Engineer: The target is the CheB methylesterase domain-containing protein from Rhodospirillum rubrum, possibly just one domain of it: RPAESSPLPTLSLTEIGVVLIGVSTGGPGTLEEVLPGLSAGFPWPVVVAQHMPGSFTPVFARRLNDLCPLTVIEASAQMPLEPGVIYIAKGDADVVIGHRATRFVVNPMPAGPHYLWHPSVTRLVESALRALPPERIIGVLLTGMGDDGAEAMAEVKRRGGRTIAQDEASSIIFGMPGELVKRGGANLVLPADRIAGQLNAWMSRTKETVYGTGQG

The starting design is a 65-residue minibinder: MEEETDEEERERDIREIIRLIEELMELERLIKEYYREGNFEKAKRVATVAKEKLKWLRIIIEELE

The two are predicted to dock like this:
């Protein structure tokens, strides 16, 4: 068994970063598989761009909140990014990461005319690259038609951030994650049911020595 | 603020309908492919996703009326 299946070291927990999740076709079911696996006390905010009409995102956020140890809310207004909170980008709109005073924020924006899908994964990831050092960004690109987010997440990896693509076998449509892989932009390619464990492990100081002790 | 006109909103809805139809066409192709291969569980999972997309499509079409 290769001990280097996760070659990246455990992240430092002294500074807040962000996990960015992009997803489209087949996404709601996939998110219901992935997000509940994030450990209580997960130390970084998570921002999700699921291509979805705006009338659906409030109900979807509530459903995920019922399923997850973490709090899940729709980003329907400017909000500070809090550890252990999952923000669902508002449908029919975009969301960007910004900086206000001493805090990072999620900021809903009108749907940008240059993006084909909303909420745009590309716009979200590009904004994070402007707002945070890349090593404090983790990008996850899941099932979906097209390539929204693939180039921007490849840039996260190129600049020293970390990325995961969902594998083909677990994807409903291996479009968006396949495009990330094609660009060399995935540090890891994982089945959906292993993604939360990997995110938890990156936040853990003792991953290789404490497997199975309640980290999920 | 009324940043989006009624015409701009209708154009966005039409584009969303087109994208949903394109997604449904790909999902239908996948359902047939998995069924032909005997992978009935995967075909059913894909069909469930297609059912959700049809619901979204219906709602957006009703918003045009």

Where do they meet?

Analyst: All structures and outcomes here are computed predictions of binding, not assay measurements. The binder lays two helices across a site made mostly of loops. Its first helix runs past the target's Asp92, Trp117, Met145, Thr25 and Ile173. Its second covers the target's Gly26, Ile172 and a nonpolar patch formed by Pro28, Met52, Pro53 and Phe56.

Engineer: The starting design is the current lead, then. What does Glu22Phe/Leu27Met do?

Analyst: On the binder's first helix, Glu22 grazes the target's Met145, while Leu27 rests against the target's Thr25 and Ile173. This design ranks worse. Phe22 still only grazes Met145, and Met27 keeps Thr25 but loses Ile173. Flexible methionine may fit less snugly than leucine, though either swap could be responsible.

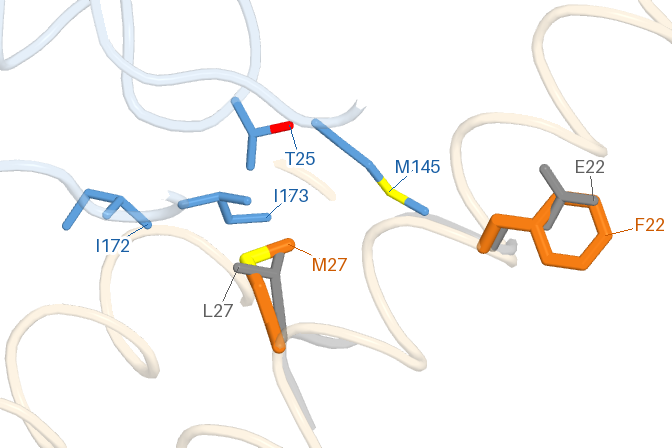
Glu22Phe/Leu27Met beside the target's Thr25, Met145, Ile172 and Ile173, with old side chains gray, new ones orange and target residues blue. The close-ups each come from a single predicted structure, whose polar contacts are dashed; the discussion ignores those that don't recur across predictions.

Engineer: What about Ala50Lys, on the second helix?

Analyst: Ala50 has no lasting contact with the target. The ranking is about the same, so the current lead stays. Lys50 finds no partner either, which probably explains the tolerance. A hydrogen bond appears elsewhere, from the binder's Glu63 to the target's Ser55, without evident benefit.

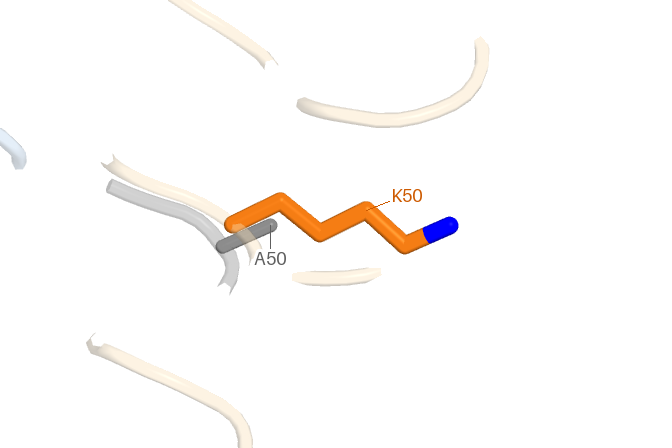
Ala50Lys, with no target residue near enough to draw.

Engineer: How does Glu3Gly/Glu23Ile fare?

Analyst: The binder's Glu3 sits in a loop, with no regular target contact. Its Glu23, on the first helix, hydrogen-bonds to the target's Thr25 and leans on Met145. The pair ranks worse. Gly3 stays unengaged, Ile23 meets the target's Thr25 and Trp117, and the binder's Leu30 settles against the target's Ile173. Isoleucine's side chain cannot hydrogen-bond, a plausible cost, although the glycine may contribute.

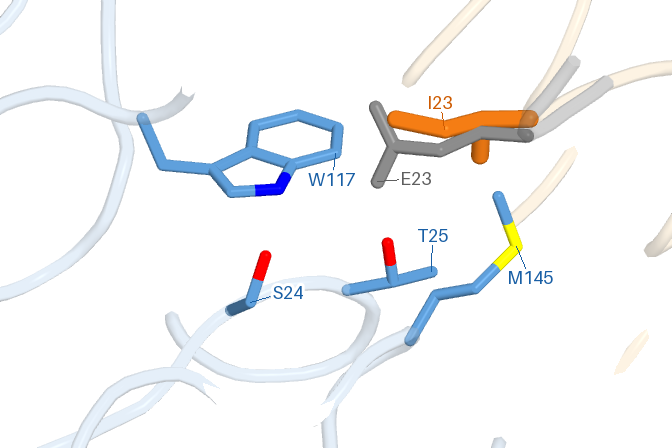
Glu23Ile among the target's Ser24, Thr25, Trp117 and Met145.

Engineer: And Glu16Val/Glu23Asp?

Analyst: The binder's Glu16, also on the first helix, lies near the like charge of the target's Asp92, and Glu23 makes that bond to Thr25. This one ranks far worse, with no reliable placement on the target. Aspartate keeps the charge but may be too short to bond, and valine is poor at forming helices. Their effects cannot be separated.

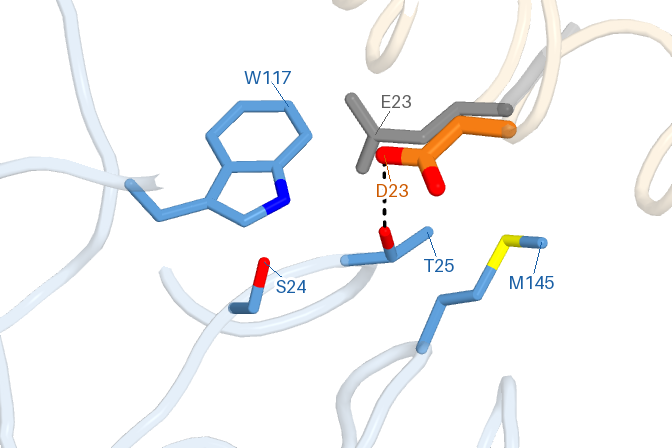
Glu23Asp with the target's Ser24, Thr25, Trp117 and Met145.

Engineer: What happens with Trp56Tyr?

Analyst: From the binder's second helix, Trp56 spreads across the target's Pro28, Met52, Pro53 and Phe56. Tyrosine ranks worse, and it retains only Phe56. Since this swap comes alone, the loss belongs to this position. The broad double ring of tryptophan seems to cover the nonpolar patch in a way that a smaller ring cannot.

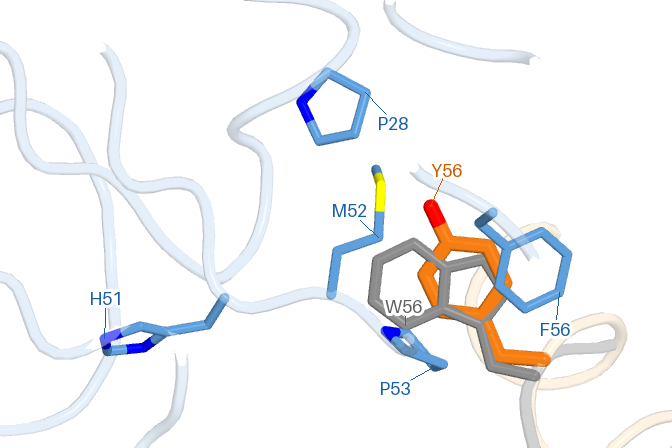
Trp56Tyr against the target's Pro28, His51, Met52, Pro53 and Phe56.

Engineer: What does Leu30Met bring?

Analyst: Leu30, on the binder's first helix, brushes the target's Ile172 and Ile173. The swap ranks worse, even though Met30 sits more firmly against Ile173. The contacts don't explain that, but added packing is evidently no guarantee of improvement.

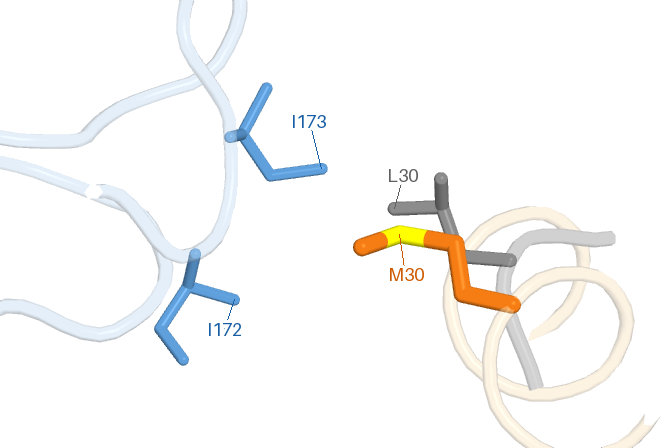
Leu30Met next to the target's Ile172 and Ile173.

Engineer: How about Glu22Val?

Analyst: The binder's Glu22 only skims the target's Met145. With valine, the ranking holds roughly level, and the swap is not kept. Val22 packs against Met145, and the binder's Arg19 gains a hydrogen bond to the target's His51. Position 22 may be too peripheral for its packing to matter much.

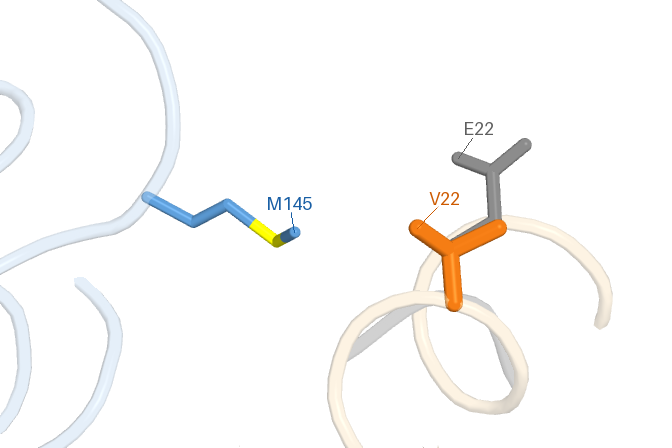
Glu22Val beside the target's Met145.

Engineer: What comes of Lys42Tyr/Glu63Phe?

Analyst: Both are on the binder's second helix. Lys42 hydrogen-bonds to the backbone of the target's Ala169, and Glu63 lightly touches the target's Ser55. The design ranks far worse, and its position on the target becomes uncertain. Bulky rings may suit these polar surroundings poorly, but neither swap can be singled out.

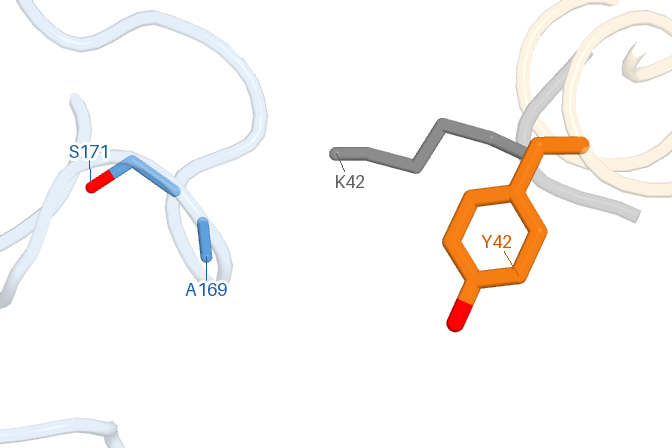
Lys42Tyr, laid onto the earlier design's pose, near the target's Ala169 and Ser171.

Engineer: And reversing a charge with Lys53Glu?

Analyst: Lys53, on the binder's second helix, lies against the target's Thr25. This design ranks better and becomes the current lead. Glu53 hardly reaches Thr25, so no new contact accounts for the gain. Perhaps the lysine's length or positive charge is unwelcome there, and removing it is what helps.

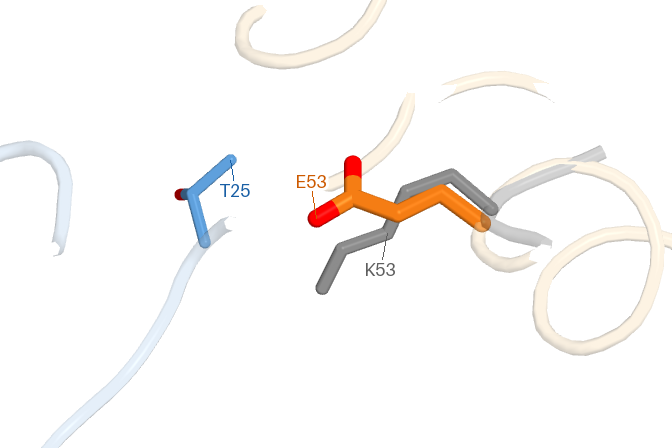
Lys53Glu beside the target's Thr25.

Engineer: With Glu53 carried forward, what does Glu23Met/Val49Trp do?

Analyst: The binder's Glu23 bonds to the target's Thr25 and packs against both it and Met145. Val49, on the binder's second helix, nestles against the target's Gly26 and Ile172. The result ranks far worse than the current lead, with no dependable binding pose. Methionine gives up the carboxylate, and tryptophan may be too large for such a close approach to the glycine backbone. Either could be enough.

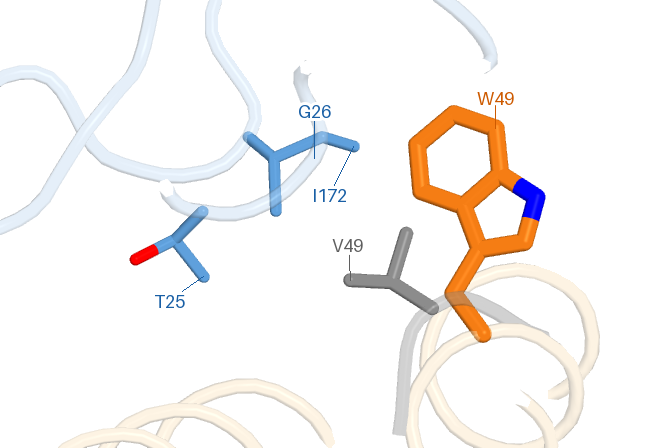
Val49Trp, laid onto the earlier design's pose, with the target's Thr25, Gly26 and Ile172.

Engineer: What about Arg19Ser/Leu27Ala?

Analyst: In the current lead, first-helix Arg19 hydrogen-bonds to the target's Ser24 and lies along Trp117. The binder's Leu27 meets the target's Thr25 and Ile173. Shortening both ranks far worse, and the binder cannot be placed with confidence. The small side chains probably leave much of the first helix unsupported, though the share of each is unknown.

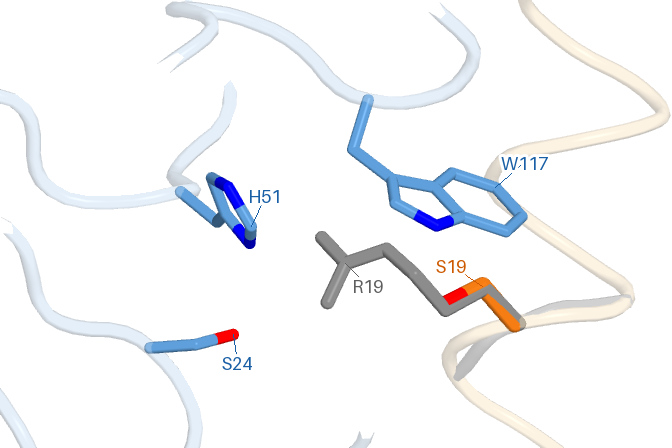
Arg19Ser, laid onto the earlier design's pose, near the target's Ser24, His51 and Trp117.

Engineer: How does Glu16Gln/Glu26Asp compare?

Analyst: On the binder's first helix, Glu16 now just reaches the target's Trp117, and Glu26 rests on the target's Met145. Together the swaps rank worse. Yet Gln16 gains a hydrogen bond to the target's Asp92, and Asp26 still meets Met145, so the contacts offer no clear cause. Aspartate's weaker preference for helices is one possibility.

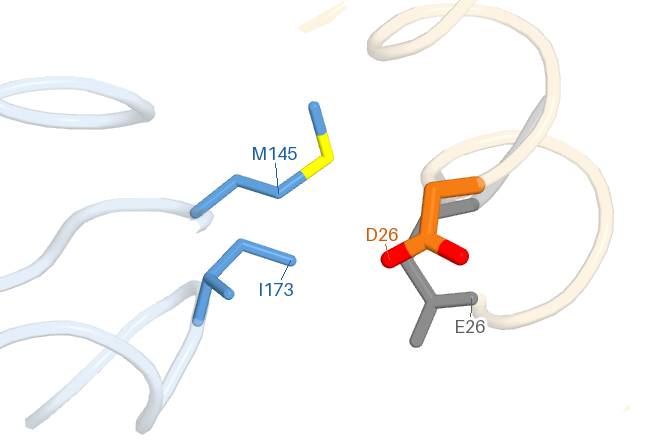
Glu26Asp beside the target's Met145 and Ile173.

Engineer: And Met1Val/Leu27Thr?

Analyst: Met1, in the binder's opening loop, touches the target's Met109, while Leu27 covers Thr25 and Ile173 as before. Against the current lead, this ranks worse. Val1 loses its contact, and Thr27 only skims Thr25. A shorter, more polar residue probably fills leucine's space poorly. That fits the other designs altering position 27, but each includes a second swap.

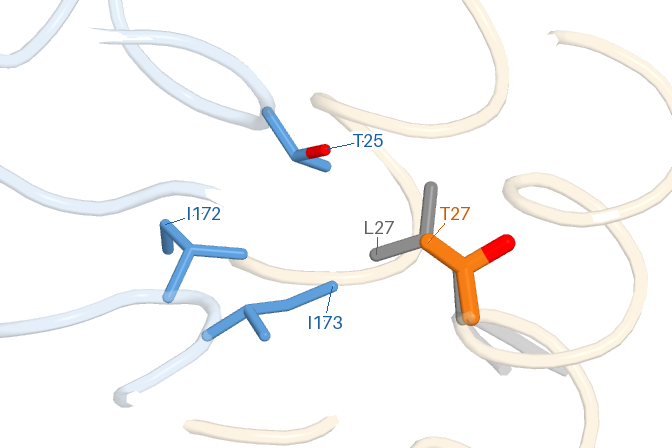
Leu27Thr with the target's Thr25, Ile172 and Ile173.

Engineer: What is the effect of Glu22Gln/Glu53Leu?

Analyst: The binder's Glu22 and Glu53 make glancing contact with the target's Met145 and Thr25, respectively. The ranking is essentially unchanged, so both glutamates stay. Gln22 and Leu53 touch the same partners just as lightly. Unless the swaps offset each other, position 53 needs no negative charge, which suggests the earlier gain comes from losing lysine.

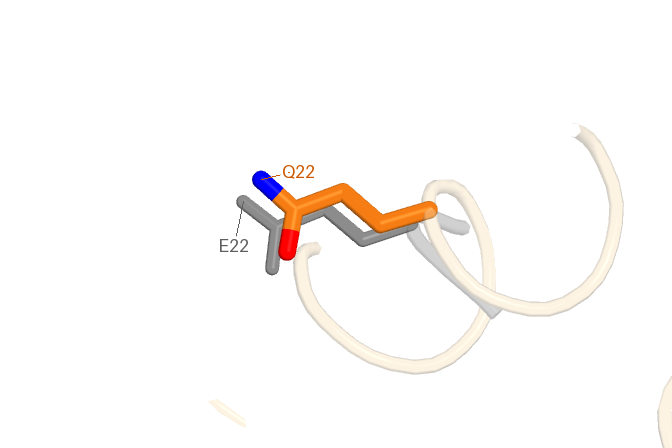
Glu22Gln, with no target residue close enough to show.

Engineer: What about Arg45Lys/Ile59Ala?

Analyst: Both sit on the binder's second helix, where Arg45 has no persistent target contact and Ile59 presses against the target's Phe56. This design ranks better and takes over as the current lead. Lys45 packs against the target's Ile172, and Ala59 still meets Phe56. Lysine's carbon chain may add useful nonpolar contact, while alanine favors helices and may allow a closer fit. The credit belongs to the pair.

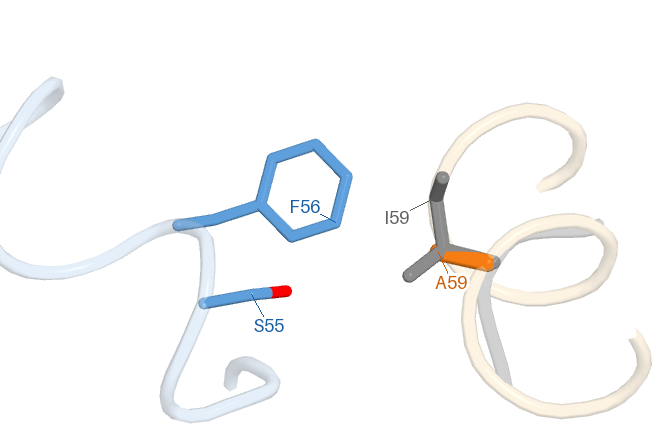
Ile59Ala beside the target's Ser55 and Phe56.

Engineer: With Lys45 and Ala59 kept too, what does Glu11Ala/Glu62Asp change?

Analyst: Neither Glu11 on the binder's first helix nor Glu62 on its second engages the target consistently. The design ranks about level and is not adopted. Both replacements also stay clear of the target, the likely reason for their small effect. Elsewhere, the binder's Glu26 picks up contact with the target's Ile173.

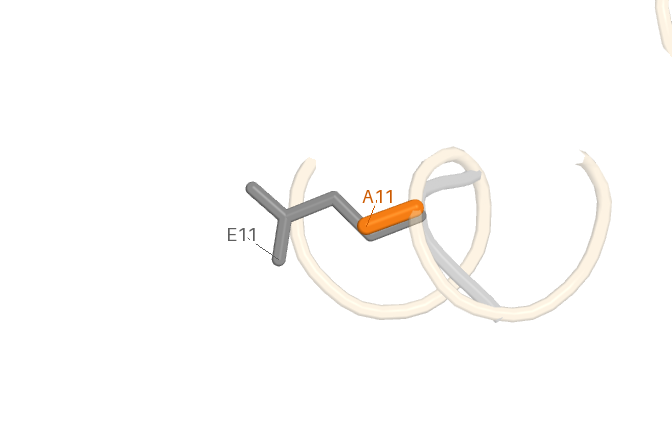
Glu11Ala, with no target residue within drawing range.

Engineer: And Lys55Asp?

Analyst: The binder's Lys55, on the second helix, brushes the target's Phe56. Reversing its charge leaves the ranking much the same, and the current lead stands. Asp55 also brushes Phe56, so charge seems unimportant at this edge. The binder's Lys42 regains its backbone bond to the target's Ala169, and its Glu52 meets the target's Pro28, to no clear advantage.

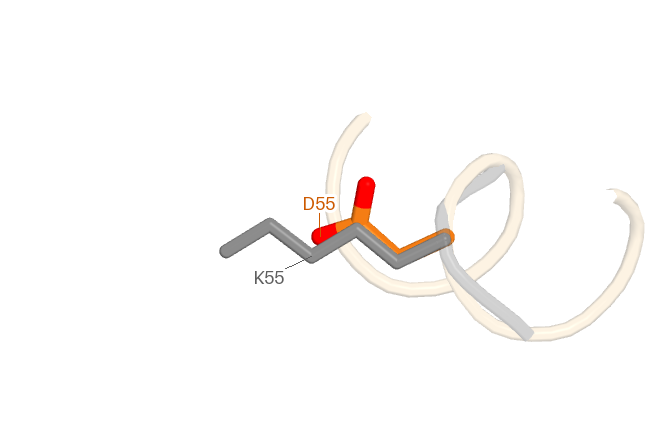
Lys55Asp, with no target residue near enough to appear.

Engineer: How does Glu63Ser do?

Analyst: Glu63, near the end of the binder's second helix, grazes the target's Ser55. The ranking scarcely moves, and the swap is not carried forward. Ser63 loses that touch, while the binder's Arg19 hydrogen-bonds to the target's Ser24 again. The glutamate appears to contribute little.

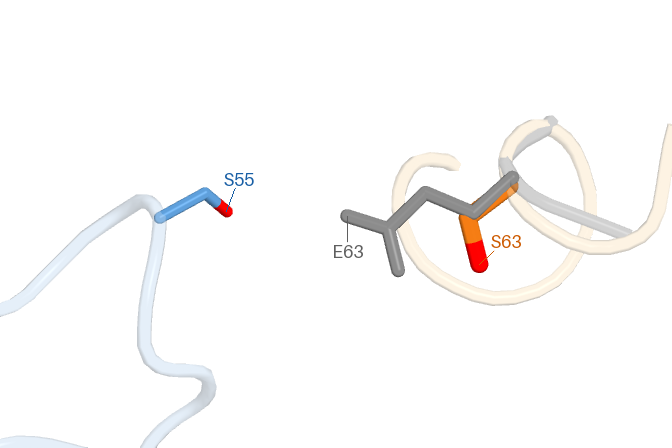
Glu63Ser near the target's Ser55.

Engineer: Which design is best overall?

Analyst: The one carrying Arg45Lys/Lys53Glu/Ile59Ala, which ranks far better than the start and has a confidently predicted interface: MEEETDEEERERDIREIIRLIEELMELERLIKEYYREGNFEKAKKVATVAKEELKWLRAIIEELE

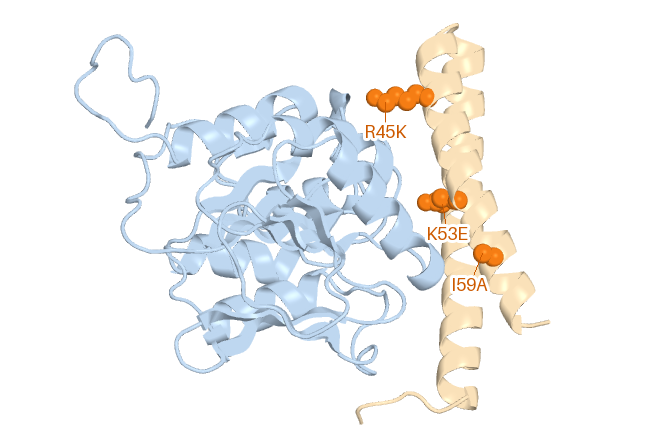
The final complex, with the target pale blue, the binder pale orange and side chains that differ from the start as orange spheres.

Engineer: So what does this target want from a binder?

Analyst: On the binder's second helix, the predictions favor a broad aromatic at 56, where tryptophan covers the target's Pro28, Met52, Pro53 and Phe56. Beside it, the binder's Ala59 meets the target's Phe56 and Ile60 meets Pro53. Compact Val49 fits against the target's Gly26 and Ile172, and Lys45 also reaches Ile172. Position 53 does better with glutamate than lysine, and leucine appears acceptable.

On the first helix, they favor keeping the long charged side chains. The binder's Arg12 forms a salt bridge with the target's Asp92 and touches His118, and its Arg15 bonds to the target's Leu116 backbone, though neither arginine is varied. Arg15 and Arg19 both lie against the target's Trp117. The binder's Glu23 hydrogen-bonds to the target's Thr25 and, with Glu26, packs against Met145, while the binder's Leu27 adds nonpolar cover over Thr25.

The predictions argue against tyrosine at binder position 56 and methionine at 30. On the weaker evidence of paired swaps, they also discourage replacing Glu23 or Leu27, shortening Arg19 or Glu26, and putting large rings at 42 or 49. Peripheral binder positions such as 11, 50, 55 and 62 look tolerant, but show little to gain.